Interviewer: The target is a DUF2267 domain-containing protein from Actinomycetota.

Target sequence: MSEEPTSLAEQTFRDLLTAAITRGERPPPTTILGPTCWIALDALAREHPDATPERVVAAFDAFAIEHQATDLVEIDVESEVDPTTTRAAEYAAIDALVAQLTITYSNIDPRTVTAVVRRIHADFHDHTVRDFIPLFVEQAAHRKLA

Starting minibinder sequence: SKKLLKKLKKLIKKFKKAKKLFKKSLKKAKKKGEKKLSKKTIIYIIALVISKIIITNLIKKAGKNGDDEVLEAVKEETAN

Designer: All structures and binding effects here are computed predictions rather than measurements.

Interviewer: Is predicted binding enhanced by changing the binder's lysine 17 to serine and isoleucine 43 to tryptophan?

Designer: No, it is predicted to diminish. Lys17 rests against the target's His67 and Ile75, and Ile43 against its Ala59 and Phe63. Neither replacement keeps a steady contact, and the binder shifts, taking its Ala18 and Tyr44 off Phe63. Tryptophan may be too bulky here. The starting design remains the current lead.

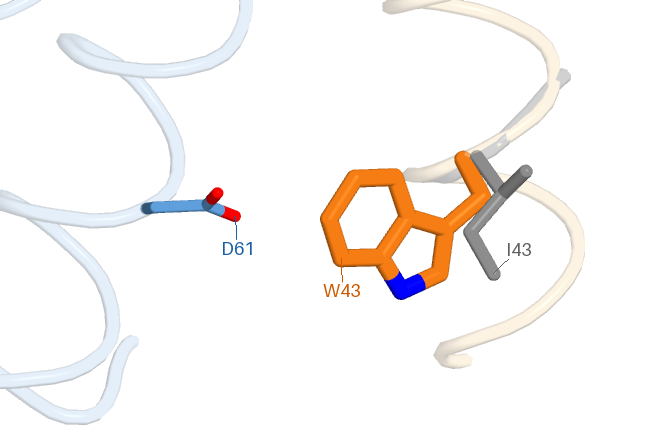
Isoleucine 43 to tryptophan near target Asp61, with the old binder laid onto the new pose (old side chain gray, new orange, target residues blue). In every panel, a dashed line is a polar contact in that particular model; the text follows the consensus of the predictions, so the two can differ.

Interviewer: How do lysine 52 to histidine and isoleucine 53 to leucine change modelled binding?

Designer: They leave predicted binding about as it is, so neither is kept. In the binder's second helix, Lys52 hydrogen-bonds to the target backbone at Ile32 and Leu33, while histidine uses Ile32 and Gly34. Leu53 covers much the same greasy patch as isoleucine, around target Ala9 and Phe13.

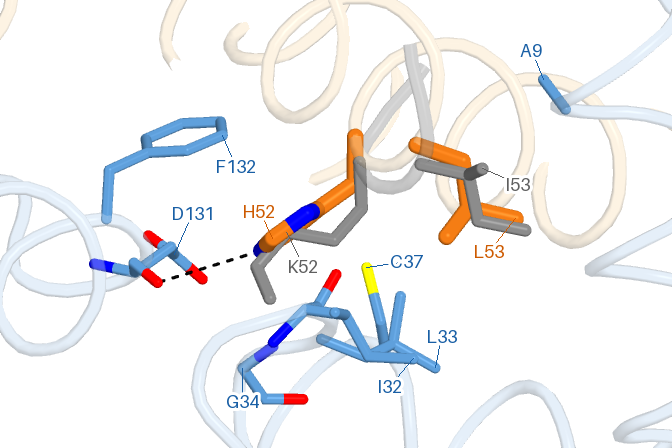
Lysine 52 to histidine and isoleucine 53 to leucine, with target Ile32, Leu33 and Gly34.

Interviewer: Rank isoleucine 46 to leucine plus isoleucine 53 to valine against the current lead.

Designer: The lead is predicted to bind more strongly. Both isoleucines touch target Phe13, so altered branching and a shorter side chain might loosen that fit. The candidate cannot be placed reliably, which leaves this uncertain.

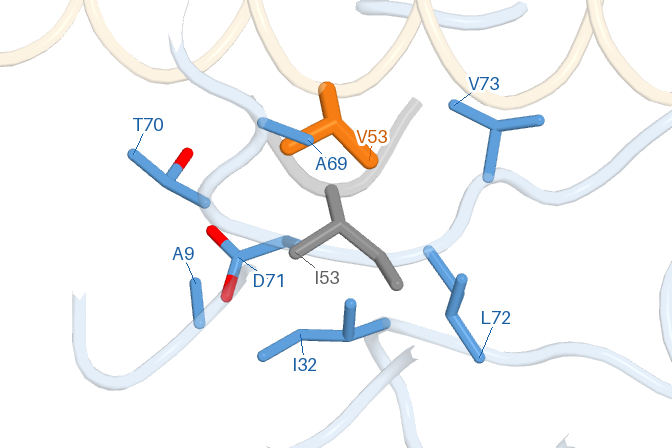
Isoleucine 53 to valine, with target Ala9, Ile32 and Leu72.

Interviewer: Do lysine 35 to serine and valine 49 to isoleucine weaken predicted binding?

Designer: No, modelled binding looks unaffected, and the lead stays. Binder loop position 35 only grazes target Glu47 either way. The larger Ile49 keeps target Phe13 and trades Cys37 for Ala40 and Leu41.

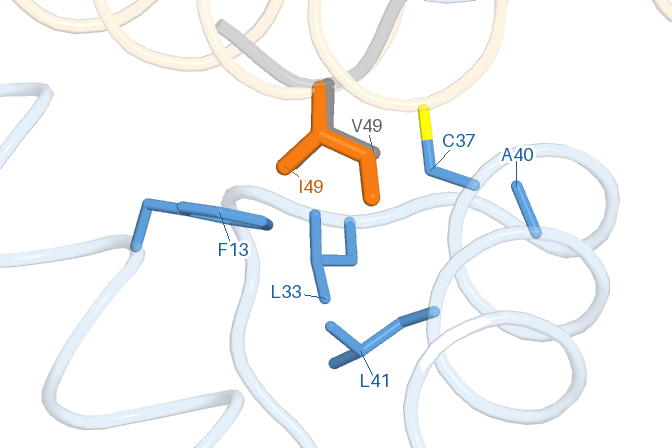
Valine 49 to isoleucine, with target Phe13, Ala40 and Leu41.

Interviewer: Is computed binding enhanced by valine 49 to isoleucine, lysine 52 to histidine, glycine 63 to valine and valine 74 to alanine?

Designer: Yes, predicted binding is enhanced, and all four pass into the new lead. Ile49 reaches target Ala40 and Leu41 while keeping Phe13 and Cys37, and His52 bonds to the target backbone at Ile32 and Gly34. Val63 only skims the surface. Ala74 stays on target Phe136, now joined by the binder's Leu71. The first two substitutions appear in earlier candidates without benefit, and no single change can be credited.

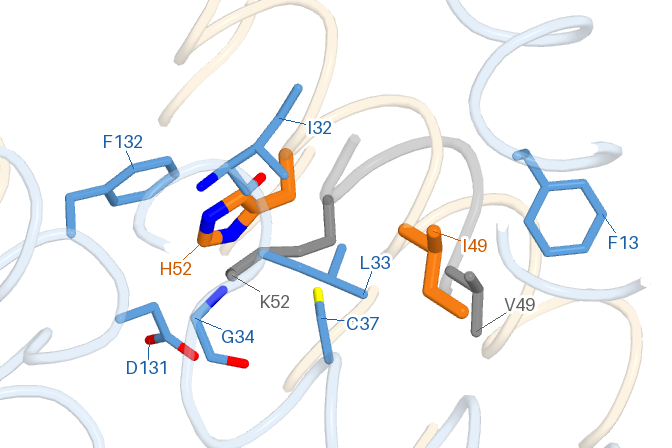
Lysine 52 to histidine and valine 49 to isoleucine, with target Phe13, Gly34 and Cys37.

Interviewer: What is the effect of phenylalanine 15 to isoleucine, lysine 24 to serine, histidine 52 to phenylalanine and isoleucine 55 to glutamate?

Designer: They erode predicted binding severely, leaving no trustworthy pose. The lead's Phe15, His52 and Ile55 all meet target Phe132, while its Lys24 is peripheral. Glutamate would put a charge beside that ring, and phenylalanine cannot make histidine's side-chain hydrogen bonds, but the cause is unresolved.

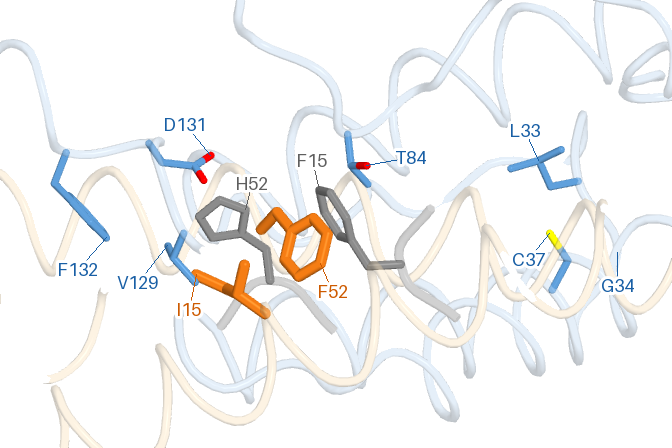
Histidine 52 to phenylalanine and phenylalanine 15 to isoleucine, with target Cys37, Asp131 and Phe132.

Interviewer: Which is predicted to bind more strongly, the lead or a candidate with phenylalanine 15 to tyrosine, leucine 48 to valine, leucine 71 to tyrosine and lysine 75 to alanine?

Designer: The lead, by a wide predicted margin. Its Phe15 lies against target Asp131 and Phe132, Leu48 against target Cys37, and Leu71 and Lys75 against target Phe136. Disturbing all three binder helices may be too much, though there is no dependable pose to confirm it.

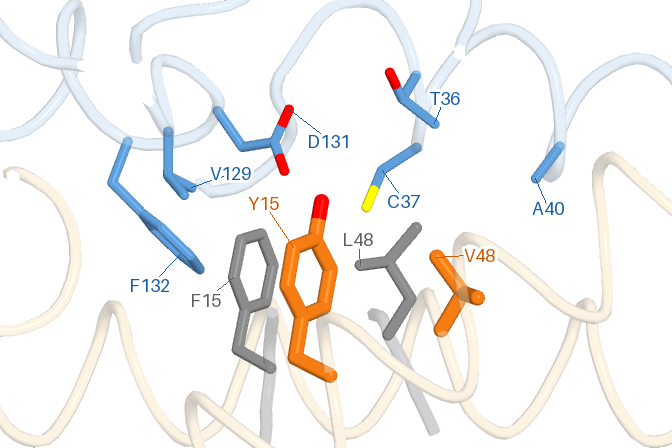
Phenylalanine 15 to tyrosine and leucine 48 to valine, with target Cys37, Asp131 and Phe132.

Interviewer: Do isoleucine 45 to tyrosine and threonine 78 to glutamine weaken modelled binding?

Designer: Yes, predicted binding falls sharply. Tyr45 keeps target Ala40 and Leu44 and adds Ala43. Gln78 gains target Phe132 and Phe136 but loses threonine's hydrogen bond to target His127. That loss, or crowding from larger side chains, may outweigh the added contact.

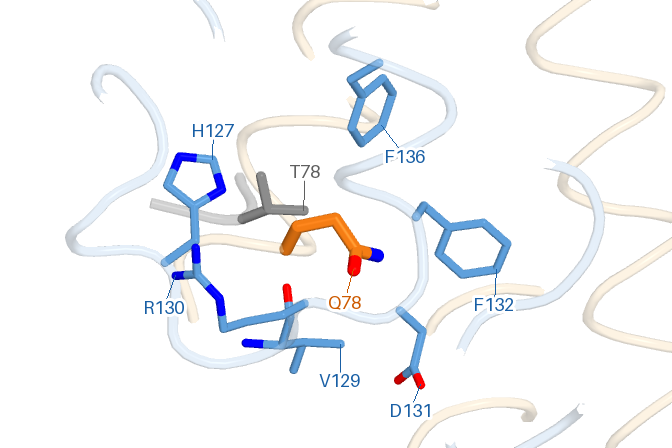
Threonine 78 to glutamine, with target His127, Val129 and Phe136.

Interviewer: Is computed binding enhanced by lysine 19 to threonine, histidine 52 to glycine, isoleucine 53 to leucine and isoleucine 54 to lysine?

Designer: No, it is predicted to be essentially unaltered, so the lead stays. Lys19's salt bridge to target Asp131 disappears, as do His52's hydrogen bonds, suggesting neither is essential. Lys54 still touches target Ala9. New contacts may compensate: Leu53 adds target Leu33, and the binder's Phe15 adds target Cys37 and Val129.

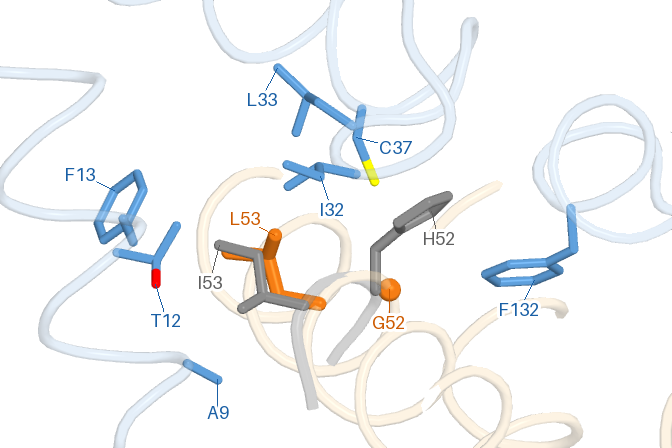
Isoleucine 53 to leucine and histidine 52 to glycine, with target Phe13, Leu33 and Cys37.

Interviewer: How does modelled binding respond to leucine 21 to glutamate, leucine 37 to arginine, isoleucine 59 to lysine and aspartate 68 to proline?

Designer: It erodes greatly in the prediction, with no reliable placement. Charges replace the nonpolar side chains touching target Leu72, Ala43 and Leu135. Proline removes a salt bridge to target Arg143 and could distort the binder's third helix. Any of these might contribute.

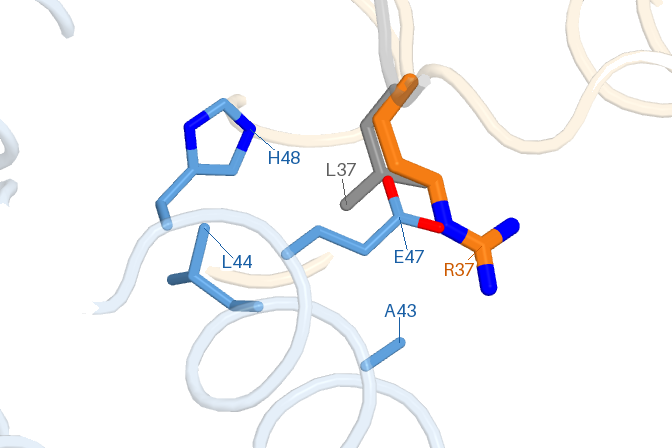
Leucine 37 to arginine, laid onto the earlier design's pose, with target Ala43 and Glu47.

Interviewer: Rank isoleucine 43 to valine, isoleucine 49 to valine, histidine 52 to lysine and asparagine 65 to glutamate, together, against the lead.

Designer: The lead is expected to bind more strongly. Val43 loses target Ala59, Val49 loses target Ala40 and Leu41, and Lys52 lacks the bond to target Gly34. Binder position 65 has no steady contact either way. Thinner packing along the second helix is a plausible cause.

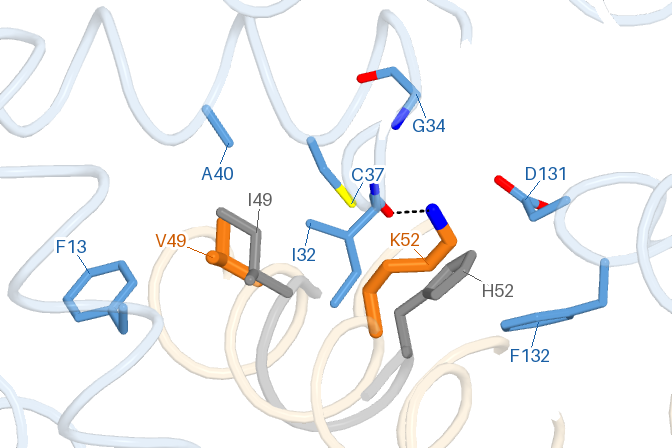
Histidine 52 to lysine and isoleucine 49 to valine, with target Ile32, Gly34 and Ala40.

Interviewer: Do aspartate 68 to tyrosine and leucine 71 to phenylalanine weaken predicted binding?

Designer: No, computed binding looks unaffected, and neither is adopted. Tyr68 lies against target Arg143 in place of the salt bridge, and Phe71 keeps target Phe136 while adding Gln139. Aromatic packing may offset the lost charge pair.

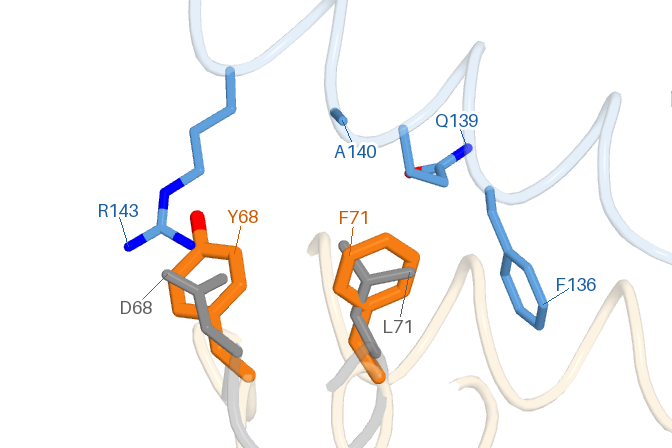
Leucine 71 to phenylalanine and aspartate 68 to tyrosine, with target Phe136, Gln139 and Arg143.

Interviewer: Is predicted binding enhanced by lysine 23 to asparagine and isoleucine 53 to tryptophan?

Designer: No, modelled binding is diminished. Asn23 only brushes the target. Trp53 swaps target Thr12 for Glu10, and the binder's Ile54 and Thr56 lose target Ala9 and Ile32, respectively. The large ring may be displacing its neighbours.

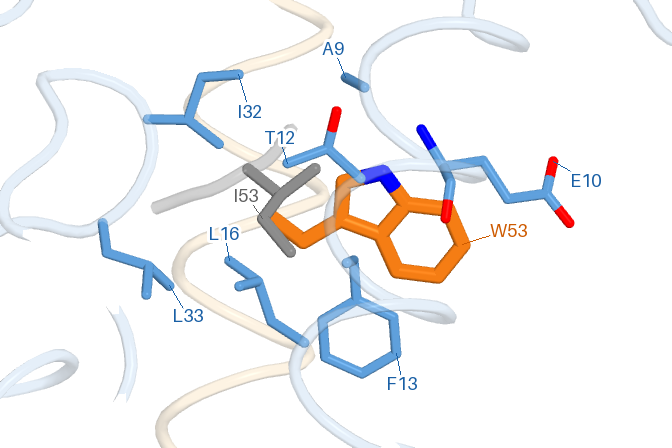
Isoleucine 53 to tryptophan, with target Ala9, Glu10 and Phe13.

Interviewer: Explain briefly the effect of isoleucine 43 to methionine, isoleucine 45 to valine, threonine 56 to tyrosine and threonine 78 to phenylalanine.

Designer: They erode predicted binding. Met43 exchanges target Ala59 for Ala62, Val45 keeps its partners, and Tyr56 gains a hydrogen bond to target Thr31. Phe78, like glutamine earlier, reaches target Phe132 and Phe136 but gives up the His127 bond. That shared loss is suggestive, though not isolated.

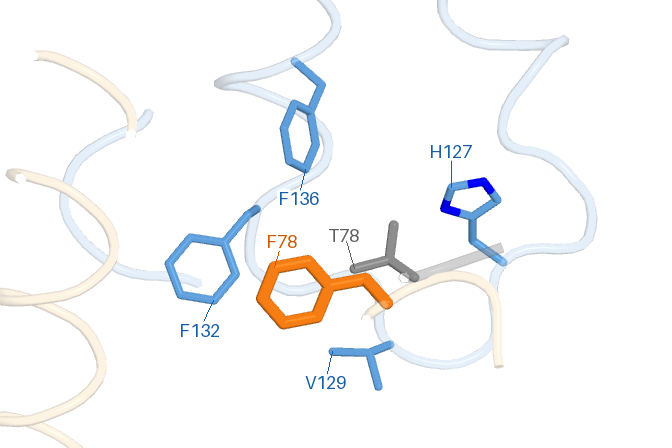
Threonine 78 to phenylalanine, with target His127, Phe132 and Phe136.

Interviewer: Which is expected to be stronger, the lead or a candidate with lysine 24 to valine, lysine 36 to alanine, alanine 47 to tyrosine and alanine 74 to arginine?

Designer: The lead is predicted to be far stronger. Both lysines hardly reach the target, but Ala47 sits near target Phe60 and Ala74 against target Phe136. Large replacements may not fit, although the candidate's pose is too uncertain to tell.

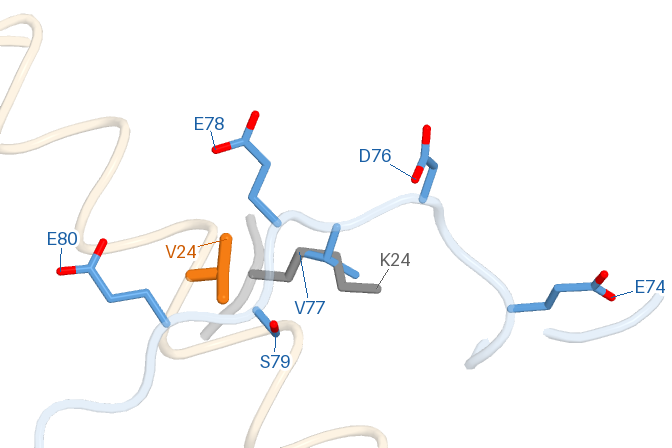
Lysine 24 to valine, with target Glu74, Glu78 and Glu80.

Interviewer: Do lysine 14 to leucine and isoleucine 53 to leucine weaken modelled binding?

Designer: No, they greatly strengthen predicted binding, and both enter the lead. Lys14, in the first helix, has no steady contact, whereas leucine settles onto the target's nonpolar Phe63 and Ala64. Leu53 adds target Ile32 and Leu33, and the binder's Ile54 moves from target Ala9 to Thr6 and Phe60. Earlier candidates with Leu53 only tie, hinting that Leu14 matters, but the gain belongs to the pair.

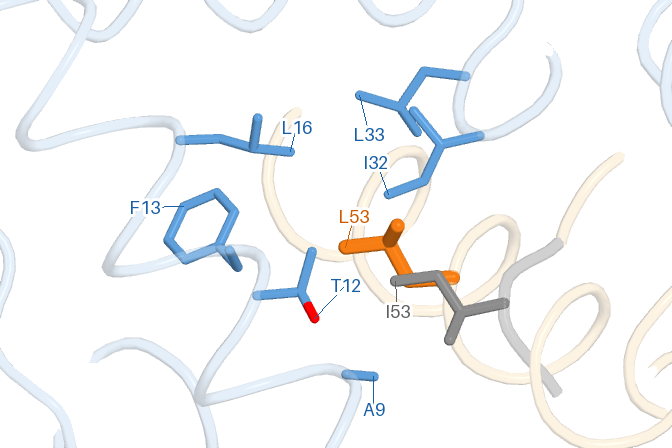
Isoleucine 53 to leucine, with target Phe13, Ile32 and Leu33.

Interviewer: Is computed binding enhanced by lysine 19 to tyrosine and valine 63 to leucine?

Designer: No, predicted binding is greatly diminished. Tyr19 rests on target Thr36 and forfeits the salt bridge to Asp131, while Leu63 meets target Gln139 more fully. The candidate with Thr19 loses that bridge without a net cost, so the contacts do not readily explain this drop.

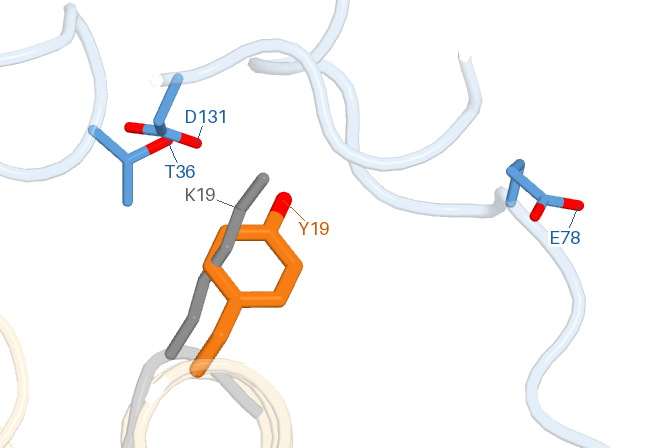
Lysine 19 to tyrosine, with target Thr36, Glu78 and Asp131.

Interviewer: How do phenylalanine 15 to tyrosine, lysine 23 to tyrosine, leucine 53 to methionine and aspartate 68 to glutamate change modelled binding?

Designer: They erode it heavily in the prediction. Tyr15 gains a hydrogen bond to target Asp131, Tyr23 meets target Thr36 and Val81, and Glu68 keeps the salt bridge. However, Met53 loses target Ile32 and Leu33, and the binder's Phe22 and Leu48 lose target Thr36 and Cys37, respectively. The gains may not repay that lost packing.

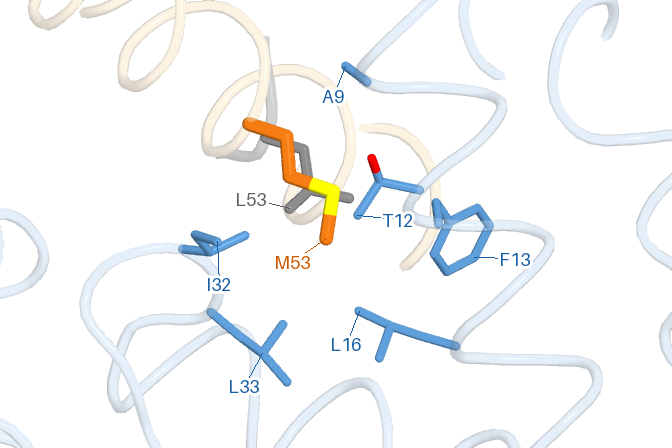
Leucine 53 to methionine, with target Phe13, Ile32 and Leu33.

Interviewer: Which design comes out best overall?

Designer: The one carrying lysine 14 to leucine, valine 49 to isoleucine, lysine 52 to histidine, isoleucine 53 to leucine, glycine 63 to valine and valine 74 to alanine. It is predicted to bind far better than the start, with a confidently modelled interface.

Final sequence: SKKLLKKLKKLIKLFKKAKKLFKKSLKKAKKKGEKKLSKKTIIYIIALIISHLIITNLIKKAVKNGDDEVLEAAKEETAN

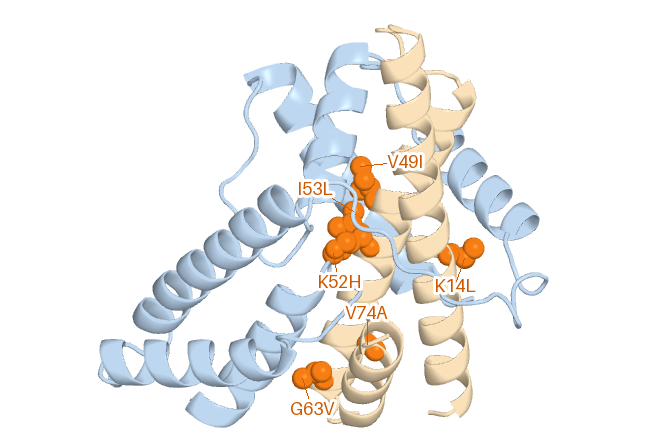
The whole final complex, target pale blue and binder pale orange, with side chains that differ from the start as orange spheres.

Interviewer: What does this target want from a binder?

Designer: The predictions favor closely fitted nonpolar side chains, though every substitution is judged in combination. The binder's second helix forms the core, with Ile49, Ile50 and Leu53 around target Phe13, and Ile43 and a small Ala47 on target Phe63. Leucine at binder position 14 extends that patch, while the binder's Phe15 and Ile55 cover target Phe132.

In the third helix, they favor a small residue at 74 against target Phe136, and threonine at 78 bonding to target His127. The binder's Lys19, His52 and Asp68 supply polar contacts that appear replaceable in some combinations.

The predictions disfavor candidates with large aromatics at binder positions 19, 43, 45, 47, 53 or 78, or charges at 21, 37, 55 or 59. Extra contacts alone do not ensure better predicted binding, particularly when existing ones are lost.